The target was the C40 family peptidase from Clostridium perfringens.

Target sequence: SSVTTWSLLELGRAVPPSEMKRGDLLFFDTAGRNGHVGIWLGDGKFLNDSSSKGVSIGDLNSPYWKSNFNGNVRRIIE

Starting antibody Fv, numbered sequentially along each chain: VH: QVQLVQSGAEVKKPGASVKVSCKASGYSFTTHYLHWVRQAPGQGLEWMGETNIFENKATYNEKFKGKATMTRDTSTSTAYMELSSLRSEDTAVYYCTIFYSSSGYKAYWGQGTLVTVSS VL: DIVMTQTPLSLSVTPGQPASISCRSSQSLLDSEGDNWLEWYLQKPGQSPKLLIYKASNRASGVPDRFSGSGSGTDFTLKISRVEAEDVGVYYCFQWLQDPYTFGQGTKLEIK

Structure prediction before any mutation:
């Protein structure tokens, strides 16, 4: 399971968080380093599959996601 | 070593403006929200707002909308807060801070910048 | 706005004795993931605030184990098992679950 998110880290190119755009992958340390991934939707929102809510929209401005976001962003689709 | 180093003390007259800087080092500046907190003389701490890590937008405590403008320059790893139309009640120490860091869950605070507004 | 109420506002303690500070929030600080977004800070005279406790009960890096935090939801407590001279200052609780983020009024701790 952790291999899946680490494999995604090797895809595409690294992008600074200030340059994120819709479709970029962002990584979180909620299940160990880089153990959780979301898809950026813009305006602070991202799509993810959380253990408590299933597939849902997360908010990077919330303290939970803000504190667990590790700064890794990957752009797969140009 | 994470450091937040703020500009020096300022003395201003009522009606003027002031721009406080906060230079960050020792971490990736663009991956952490940066916050501003004020402390009037003899008073408690008050959160003023933050700049986010995307779109370089600020979110303000409603109390300070129109008074404070928060910006950052990623090329110099420096955050700024400008206070406009200064009044005597704006006299305070202003801190920049990151409430959280991923390494050991540490908070880092600047040394504070005293802004004194007097005639 | 979430109002944070600390008691007592002032505390005078004999060295070596325990101290306890209460913080009550007007709304629950517990998020949907089970974390309490409550922190404790110490501001020593002439210094910037320093983090003591995060997520209600976790000691920050480098904080002595005589400091402990407890509580959940709306009621939180900071305890110092044996007060030392270096513990003098103002203690603040702080919530950052909900914008605007808010501090308690502060509790001034002095040595008797």
């Amino acid at each position: 399971s952790s291999v899946t998110t680490w494999s995604l880290l090797e895809l595409g190119r690294a992008v600074p968080p200030s340059e994120m755009k819709r479709g970029d992958l962002l990584f979180f340390d909620t299940a160990g380093r880089n153990g959780h991934v979301g898809i950026w939707l813009g305006d602070g929102k991202f799509l993810n599959d959380s253990s408590s809510k299933g597939v849902s929209i997360g908010d990077l401005n919330s303290p939970y996601w803000k504190s667990n976001f590790n700064g890794n962003v990957r752009r797969i689709i140009e | 070593q994470v450091q937040l180093v703020q500009s020096g003390a300022e003395v201003k007259k009522p009606g003027a403006s002031v721009k406080v800087s906060c230079k960050a080092s020792g971490y990736s500046f663009t991956t952490h929200y940066l916050h501003w907190v004020r402390q009037a003389p003899g008073q408690g701490l008050e959160w003023m707002g933050e700049t986010n890590i995307f779109e370089n937008k600020a979110t303000y405590n409603e109390k300070f909308k129109g008074k404070a403008t928060m910006t950052r320059d990623t090329s110099t790893s420096t955050a700024y807060m400008e206070l406009s139309s200064l009044r005597s009640e704006d006299t305070a120490v202003y801190y920049c801070t990151i409430f959280y860091s991923s390494s050991g869950y540490k908070a880092y605070w600047g040394q504070g910048t005293l802004v004194t507004v007097s005639s | 706005d979430i109002v944070m109420t600390q008691t007592p506002l002032s505390l005078s303690v004999t060295p070596g004795q325990p101290a306890s500070i209460s913080c009550r929030s007007s709304q629950s600080l517990l998020d949907s993931e089970g974390d309490n977004w409550l922190e404790w800070y110490l501001q020593k005279p002439g210094q910037s605030p320093k983090l003591l406790i995060y997520k209600a009960s976790n000691r920050a890096s480098g904080v002595p184990d005589r400091f402990s935090g407890s509580g959940s939801g709306t009621d939180f407590t900071l305890k110092i098992s044996r007060v030392e001279a270096e513990d003098v200052g103002v203690y603040y609780c702080f919530q950052w679950l909900q914008d605007p983020y808010t501090f308690g009024q502060g509790t001034k701790l002095e040595i008797k």

All structures and effects on binding described here came from computational prediction rather than from laboratory measurement.

With VH T30V/F54I included, the first candidate was predicted to underperform its parent, the starting design. VH F54 had rested against target M20, W40 and L60, while VH T30 only grazed target P17. Isoleucine may have covered that hydrophobic patch less well than an aromatic ring, but no reliable complex was obtained to show this.

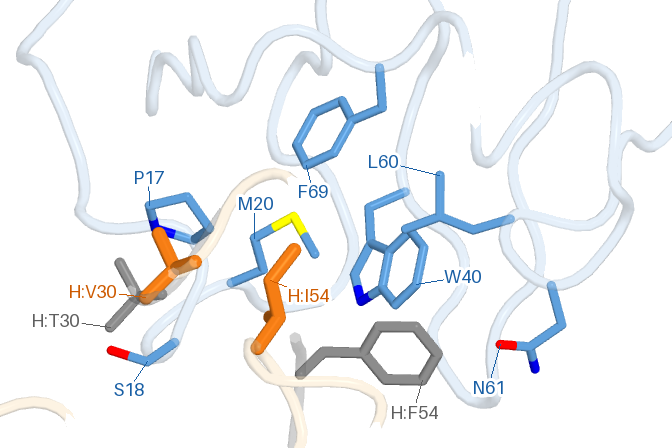
VH T30V/F54I beside target P17, M20, W40 and L60, with old side chains in gray, new ones in orange and target residues in blue. These views use one predicted model apiece and draw its polar contacts as dashes; the text counts only contacts that most of the models share.

Once VH S28Q/H32R was introduced, the modelled interaction was weakened, and the starting design remained the parent. Neither original residue had held a steady contact with the target, and the candidate could not be placed with confidence, so the contacts offered no explanation.

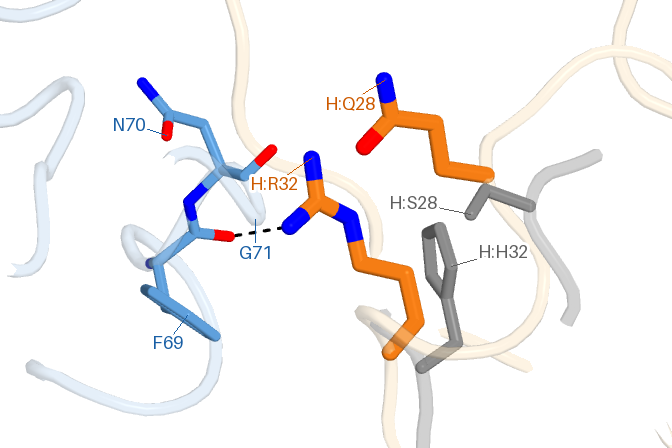
VH S28Q/H32R with target F69, N70 and G71.

The candidate bearing VH T31G/F54Y was predicted to bind better than the parent and replaced it. VH Y54 kept the ring against target M20, W40 and L60, and added packing with G44 and a hydrogen bond to N61. VH G31 largely gave up the threonine's contacts with target P17 and G71. Elsewhere, VH T30 settled against target P17 and VH S101 bonded to the target S67 backbone, while VL E33 lost its hydrogen bond to target S52. Tyrosine plausibly suited a hydrophobic patch with a polar edge, although the two changes were not separated.

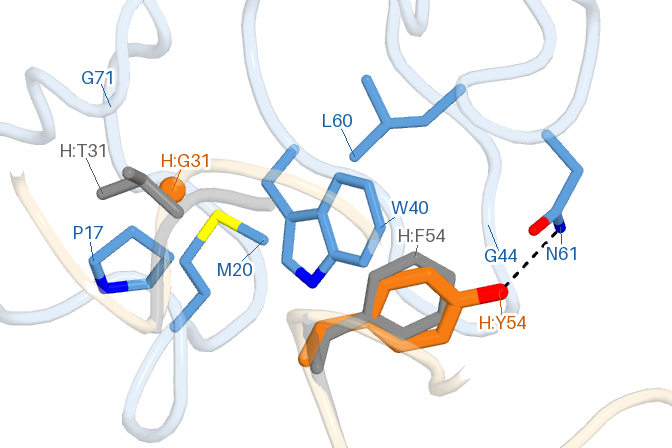
VH T31G/F54Y with target P17, M20, W40, G44, L60, N61 and G71.

With VH Y54L and VL D35Q/W96F in place, the binder was expected to fall far short of the parent, which was retained. The changes removed the VH Y54 ring and hydroxyl and shrank VL W96, which had lain against target P63, K66 and S67. VL D35 had only brushed target Y64. Loss of aromatic surface was a possible cause, but the new binding geometry was uncertain.

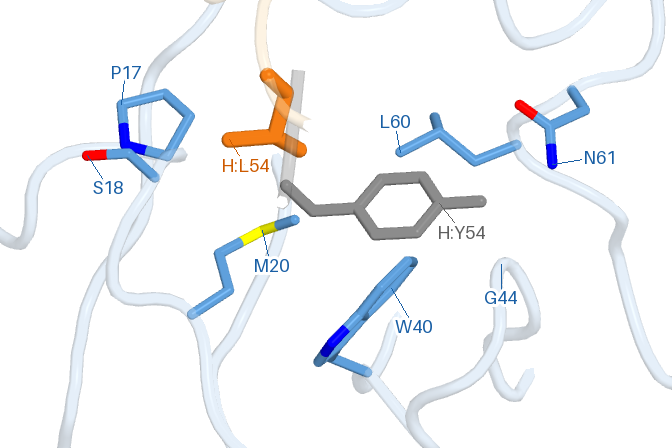
VH Y54L with target M20, W40, G44, L60 and N61.

After VH H32R/Y33F/S102T was made, the computed interaction was greatly strengthened, and this candidate became the parent. VH R32 hydrogen-bonded to the backbone of target K66 and F69, and VH T102 to that of S67, partly through its own main chain. Both positions had previously made only marginal contact. VH F33 lost the tyrosine's hydrogen bond to target N61 but packed against N61 and K66.

Nearby, VH I53 reached target P17, and VH Y54 and E55 approached target D43. VH T30 lost its packing and VH S101 its hydrogen bond. The new bonds to the target backbone may have anchored the loops, but VH H32R had also appeared in an unfavorable candidate, so any benefit from it could depend on the accompanying changes.

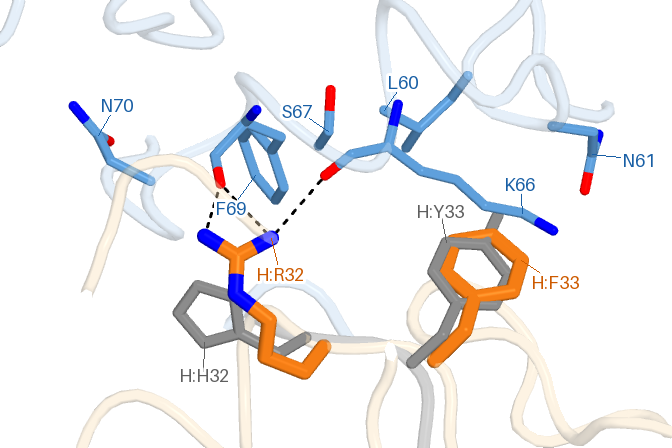
VH H32R/Y33F with target N61, K66, S67 and F69.

As long as it carried VH G31P and VL E33Y, the binder was predicted to trail the parent, and neither change was kept. VL Y33 retained the contact with target Y64 and added packing and a hydrogen bond with W65. However, VH P31 made no stable contact, and VH I53 lost its hold on target S18, L60 and F69. Replacing flexible glycine with rigid proline may have disturbed the neighboring loop.

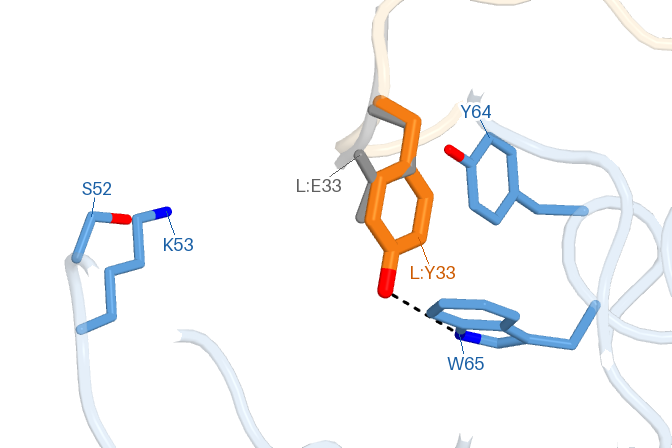
VL E33Y with target S52, K53, Y64 and W65.

Once VH I53P and VL E33V were made, the predicted interaction stayed about as it was, and the parent was not replaced. VH P53 kept the main-chain hydrogen bond to target S18 but gave up packing with P17, L60 and F69. VL V33 lay against target Y64, as the glutamate had. VH F33 gained contact with target L60, perhaps compensating in part, while VH Y54 lost contact with target D43.

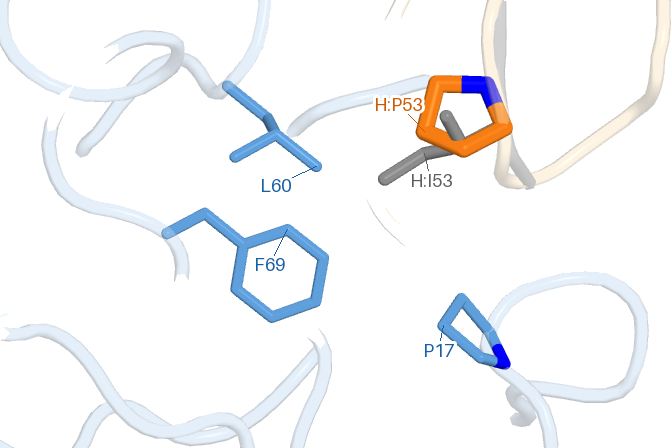
VH I53P with target P17, L60 and F69.

The binder bearing VH T30V/E50Q and VL E33L was modelled as binding far worse than the parent and was set aside. The salt bridge from VH E50 to target K66 became a hydrogen bond from neutral glutamine. VH V30 packed against target P17, VL L33 against target Y64, and VH F33 gained target L60. Because packing was maintained or extended, the lost charge pair was the likeliest cause, though it was not tested alone.

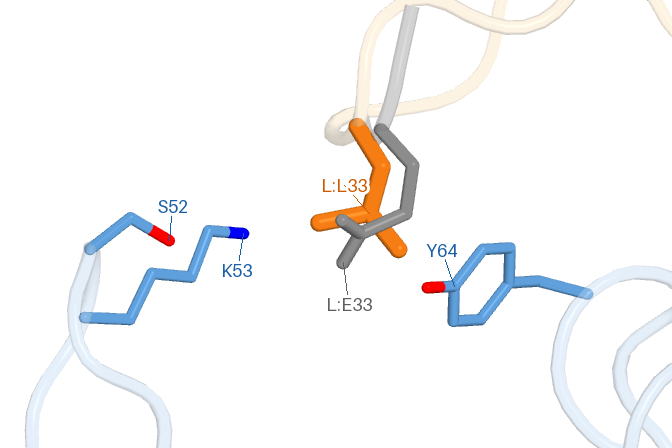
VL E33L with target S52, K53 and Y64.

With VH E55R/T102H included, the candidate was predicted to underperform the parent by a wide margin and was dropped. VH E55 had sat near the like charge of target D43, so arginine might have been expected to help, but no dependable complex emerged. The bulkier histidine may have disrupted the bonds between VH T102 and the target S67 backbone, although either change could have been responsible.

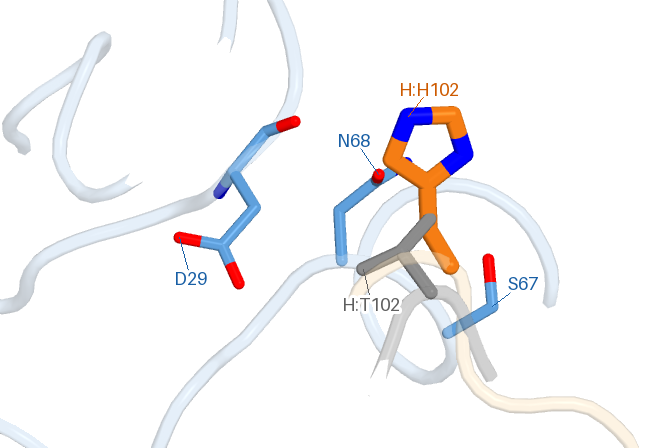
VH T102H with target D29, S67 and N68.

When VH T30D/I53P and VL E33V were introduced, the modelled interaction was strengthened, and all three changes were carried forward. VH D30 packed against target P17, which the threonine had only skimmed. VH P53 again kept the bond to target S18, and VL V33 the contact with target Y64. VH F33 gained target L60, while VH Y54 lost target M20. Since the other two changes had together been neutral, VH T30D accounted for the gain in this setting. The contacts showed no specific role for its charge.

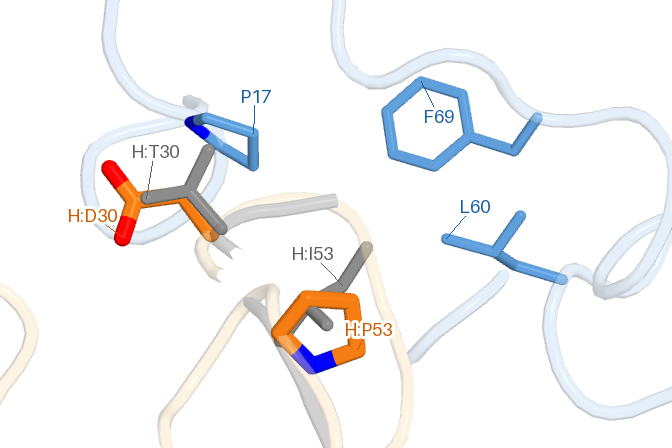
VH T30D/I53P with target P17, L60 and F69.

The candidate bearing VH N56Q/S101T and VL Y101Q was expected to bind about as well as the parent and was not adopted. VH Q56 made closer contact with target S18, and VH T102 gained a hydrogen bond to target N68. In exchange, VH T101 drew away from target S67, and VL Q101 lacked the tyrosine's hydrogen bond to target K66. The gains and losses appeared to cancel.

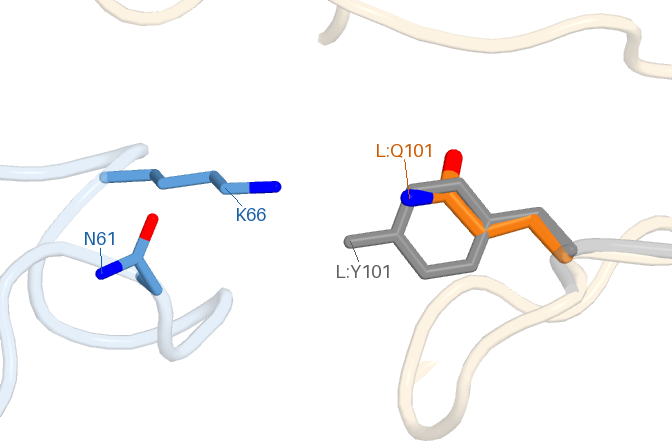
VL Y101Q with target N61 and K66.

As long as VH D30L/Y54W and VL Y101F were present, predicted binding fell far below that of the parent, which was kept. The changes removed the aspartate beside target P17 and the tyrosine hydroxyls available to target N61 and K66. Aromatic character alone may have been insufficient, or tryptophan too large, but the modelled complex was too uncertain to tell.

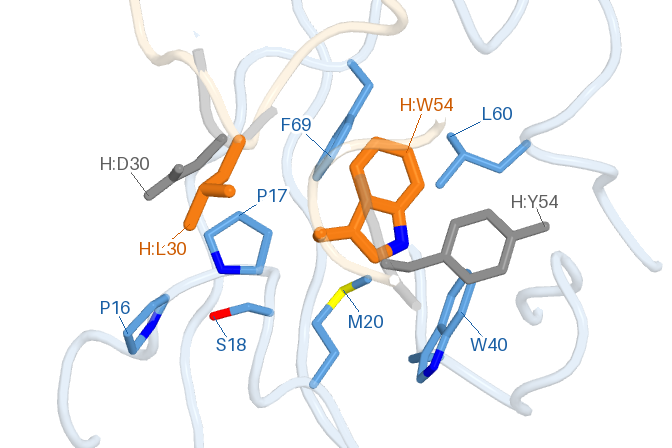
VH D30L/Y54W with target P17, M20, W40 and L60.

Once VH R32Y/P53L/Y100W was made, the computed interaction was severely undermined, and the candidate was discarded. VH L53 added packing with target F69, VH W100 bonded to the target S67 backbone, and VH Y54 regained target M20. However, VH Y32 lacked the arginine's bond to the target F69 backbone, and VH S101 and T102 lost their contacts with target S67. The existing backbone bonds seemed to matter more than the added contacts.

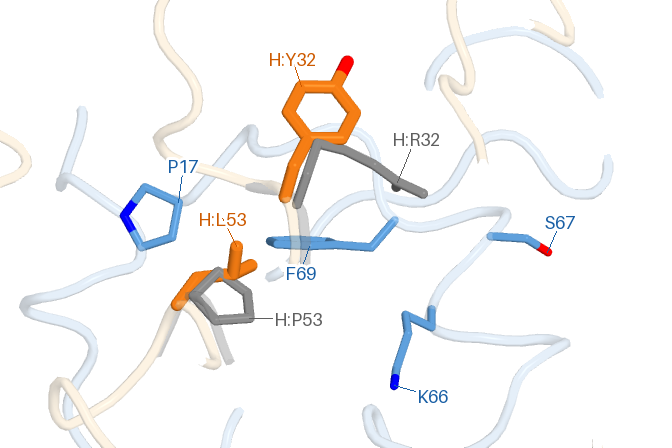
VH R32Y/P53L with target P17, K66, S67 and F69.

The binder bearing VH Y54F and VL W37P/Y101S was predicted to hold the target less well than the parent and was not kept. VH F54 still covered the hydrophobic patch but made no hydrogen bond to target N61. VL P37 touched target P63 without reaching Y64 or S67, as the tryptophan had, and VL S101 no longer bonded to target K66. Each change removed a contact, so any of them could have contributed.

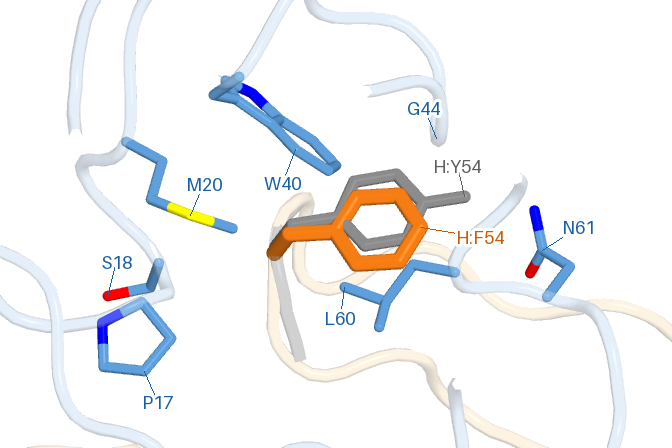
VH Y54F with target M20, W40, G44, L60 and N61.

With VH Y54G/S103E and VL Y101L included, the candidate was expected to bind far more weakly, and the parent stood. Glycine removed the side chain that had covered target W40, G44 and L60, and leucine could not replace the hydrogen bond to target K66. VH E103 may also have been repelled by target D29, which the serine had lightly touched. No trustworthy complex was available to check these inferences.

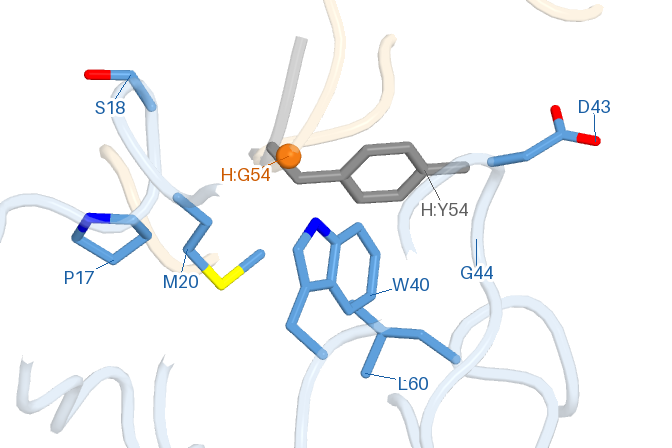
VH Y54G with target M20, W40, D43, G44 and L60.

After VH D30Q/T102R/S103N was introduced, the predicted interaction was preserved at about the same level, and the parent was retained. VH Q30 still lay against target P17. VH R102 kept the main-chain bond to target S67 and exchanged the threonine's other bond for bonds to the backbone of target D29 and T30, with packing against D29 and N68. VH N103 only grazed target D29 and R33. The wider reach brought no evident net gain.

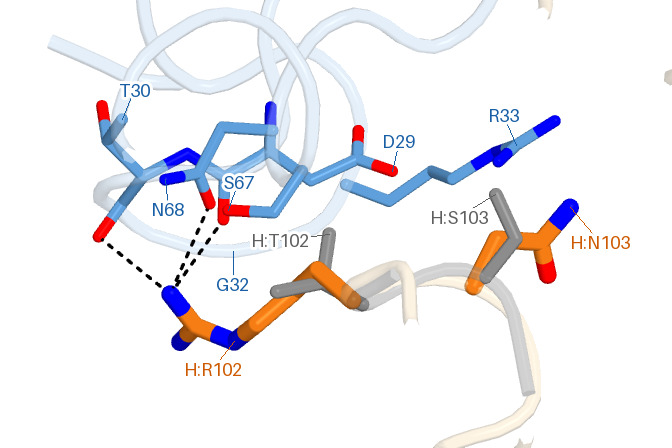
VH T102R/S103N with target D29, T30, R33, S67 and N68.

The candidate bearing VH G31R and VL V33A/W96F was modelled as binding far worse than the parent and was rejected. VH R31 packed against target P17 and G71 and hydrogen-bonded to N72 and the G71 backbone. Meanwhile, VL A33 lost target Y64, and VL F96 scarcely reached target P63 and K66. VH Y100 lost its packing with target S67, and VH T102 a hydrogen bond to it. A looser fit along this target helix probably outweighed the arginine's new contacts.

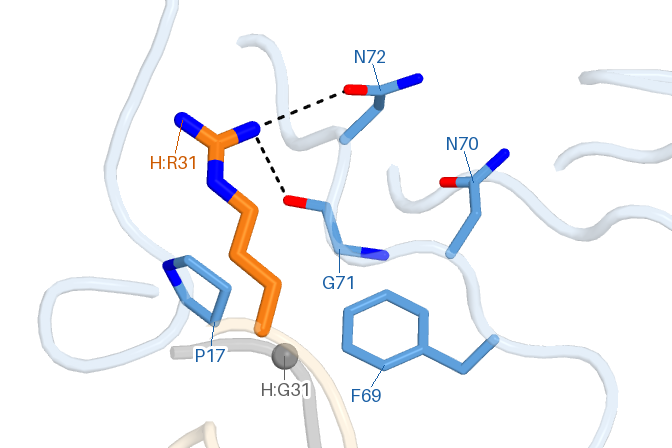
VH G31R with target P17, G71 and N72.

The best design overall carried VH T30D/T31G/H32R/Y33F/I53P/F54Y/S102T and VL E33V. It was predicted to bind far better than the starting design, with a confidently modelled interface.

Final sequence: VH: QVQLVQSGAEVKKPGASVKVSCKASGYSFDGRFLHWVRQAPGQGLEWMGETNPYENKATYNEKFKGKATMTRDTSTSTAYMELSSLRSEDTAVYYCTIFYSTSGYKAYWGQGTLVTVSS VL: DIVMTQTPLSLSVTPGQPASISCRSSQSLLDSVGDNWLEWYLQKPGQSPKLLIYKASNRASGVPDRFSGSGSGTDFTLKISRVEAEDVGVYYCFQWLQDPYTFGQGTKLEIK

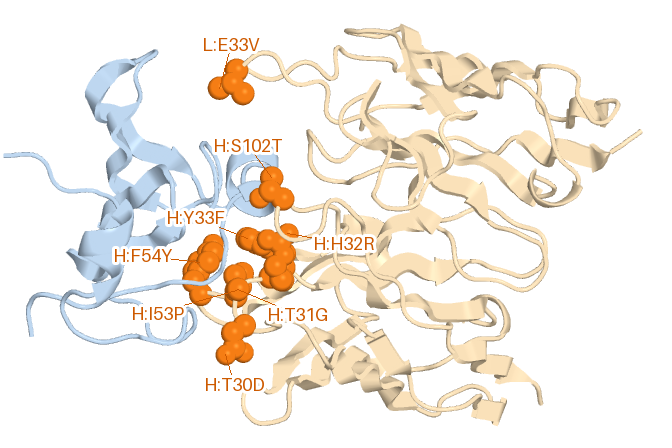
The whole final complex, with the target in pale blue, the binder in pale orange and side chains that differ from the start as orange spheres.

Overall, the predictions favored a binder that closely engaged target residues P63 to F69, a largely helical stretch. Target K66 was paired with an acid at VH E50 and a hydroxyl at VL Y101, although glutamine at the latter position was tolerated in one combination. Large aromatic side chains at VL W37, VL W96 and VH Y100 covered target P63, Y64, K66 and S67, with VL V33 also reaching Y64. Hydrogen bonds to the target backbone came from VH R32 and T102, and the latter position also accepted arginine alongside other changes.

At the patch formed by target W40, G44 and L60, the predictions favored tyrosine at VH 54, which combined a packing ring with a hydrogen bond to target N61. Near target P17 and S18, they favored aspartate at VH 30, glycine at VH 31, and a main-chain bond from VH 53 that either isoleucine or proline could supply.

They argued against neutralizing VH E50, shrinking the VL tryptophans, putting a nonaromatic or larger residue at VH 54, and adding bulk at the expense of the backbone bonds to target S67 and F69. Because every candidate combined several changes, most of these preferences remained inferences.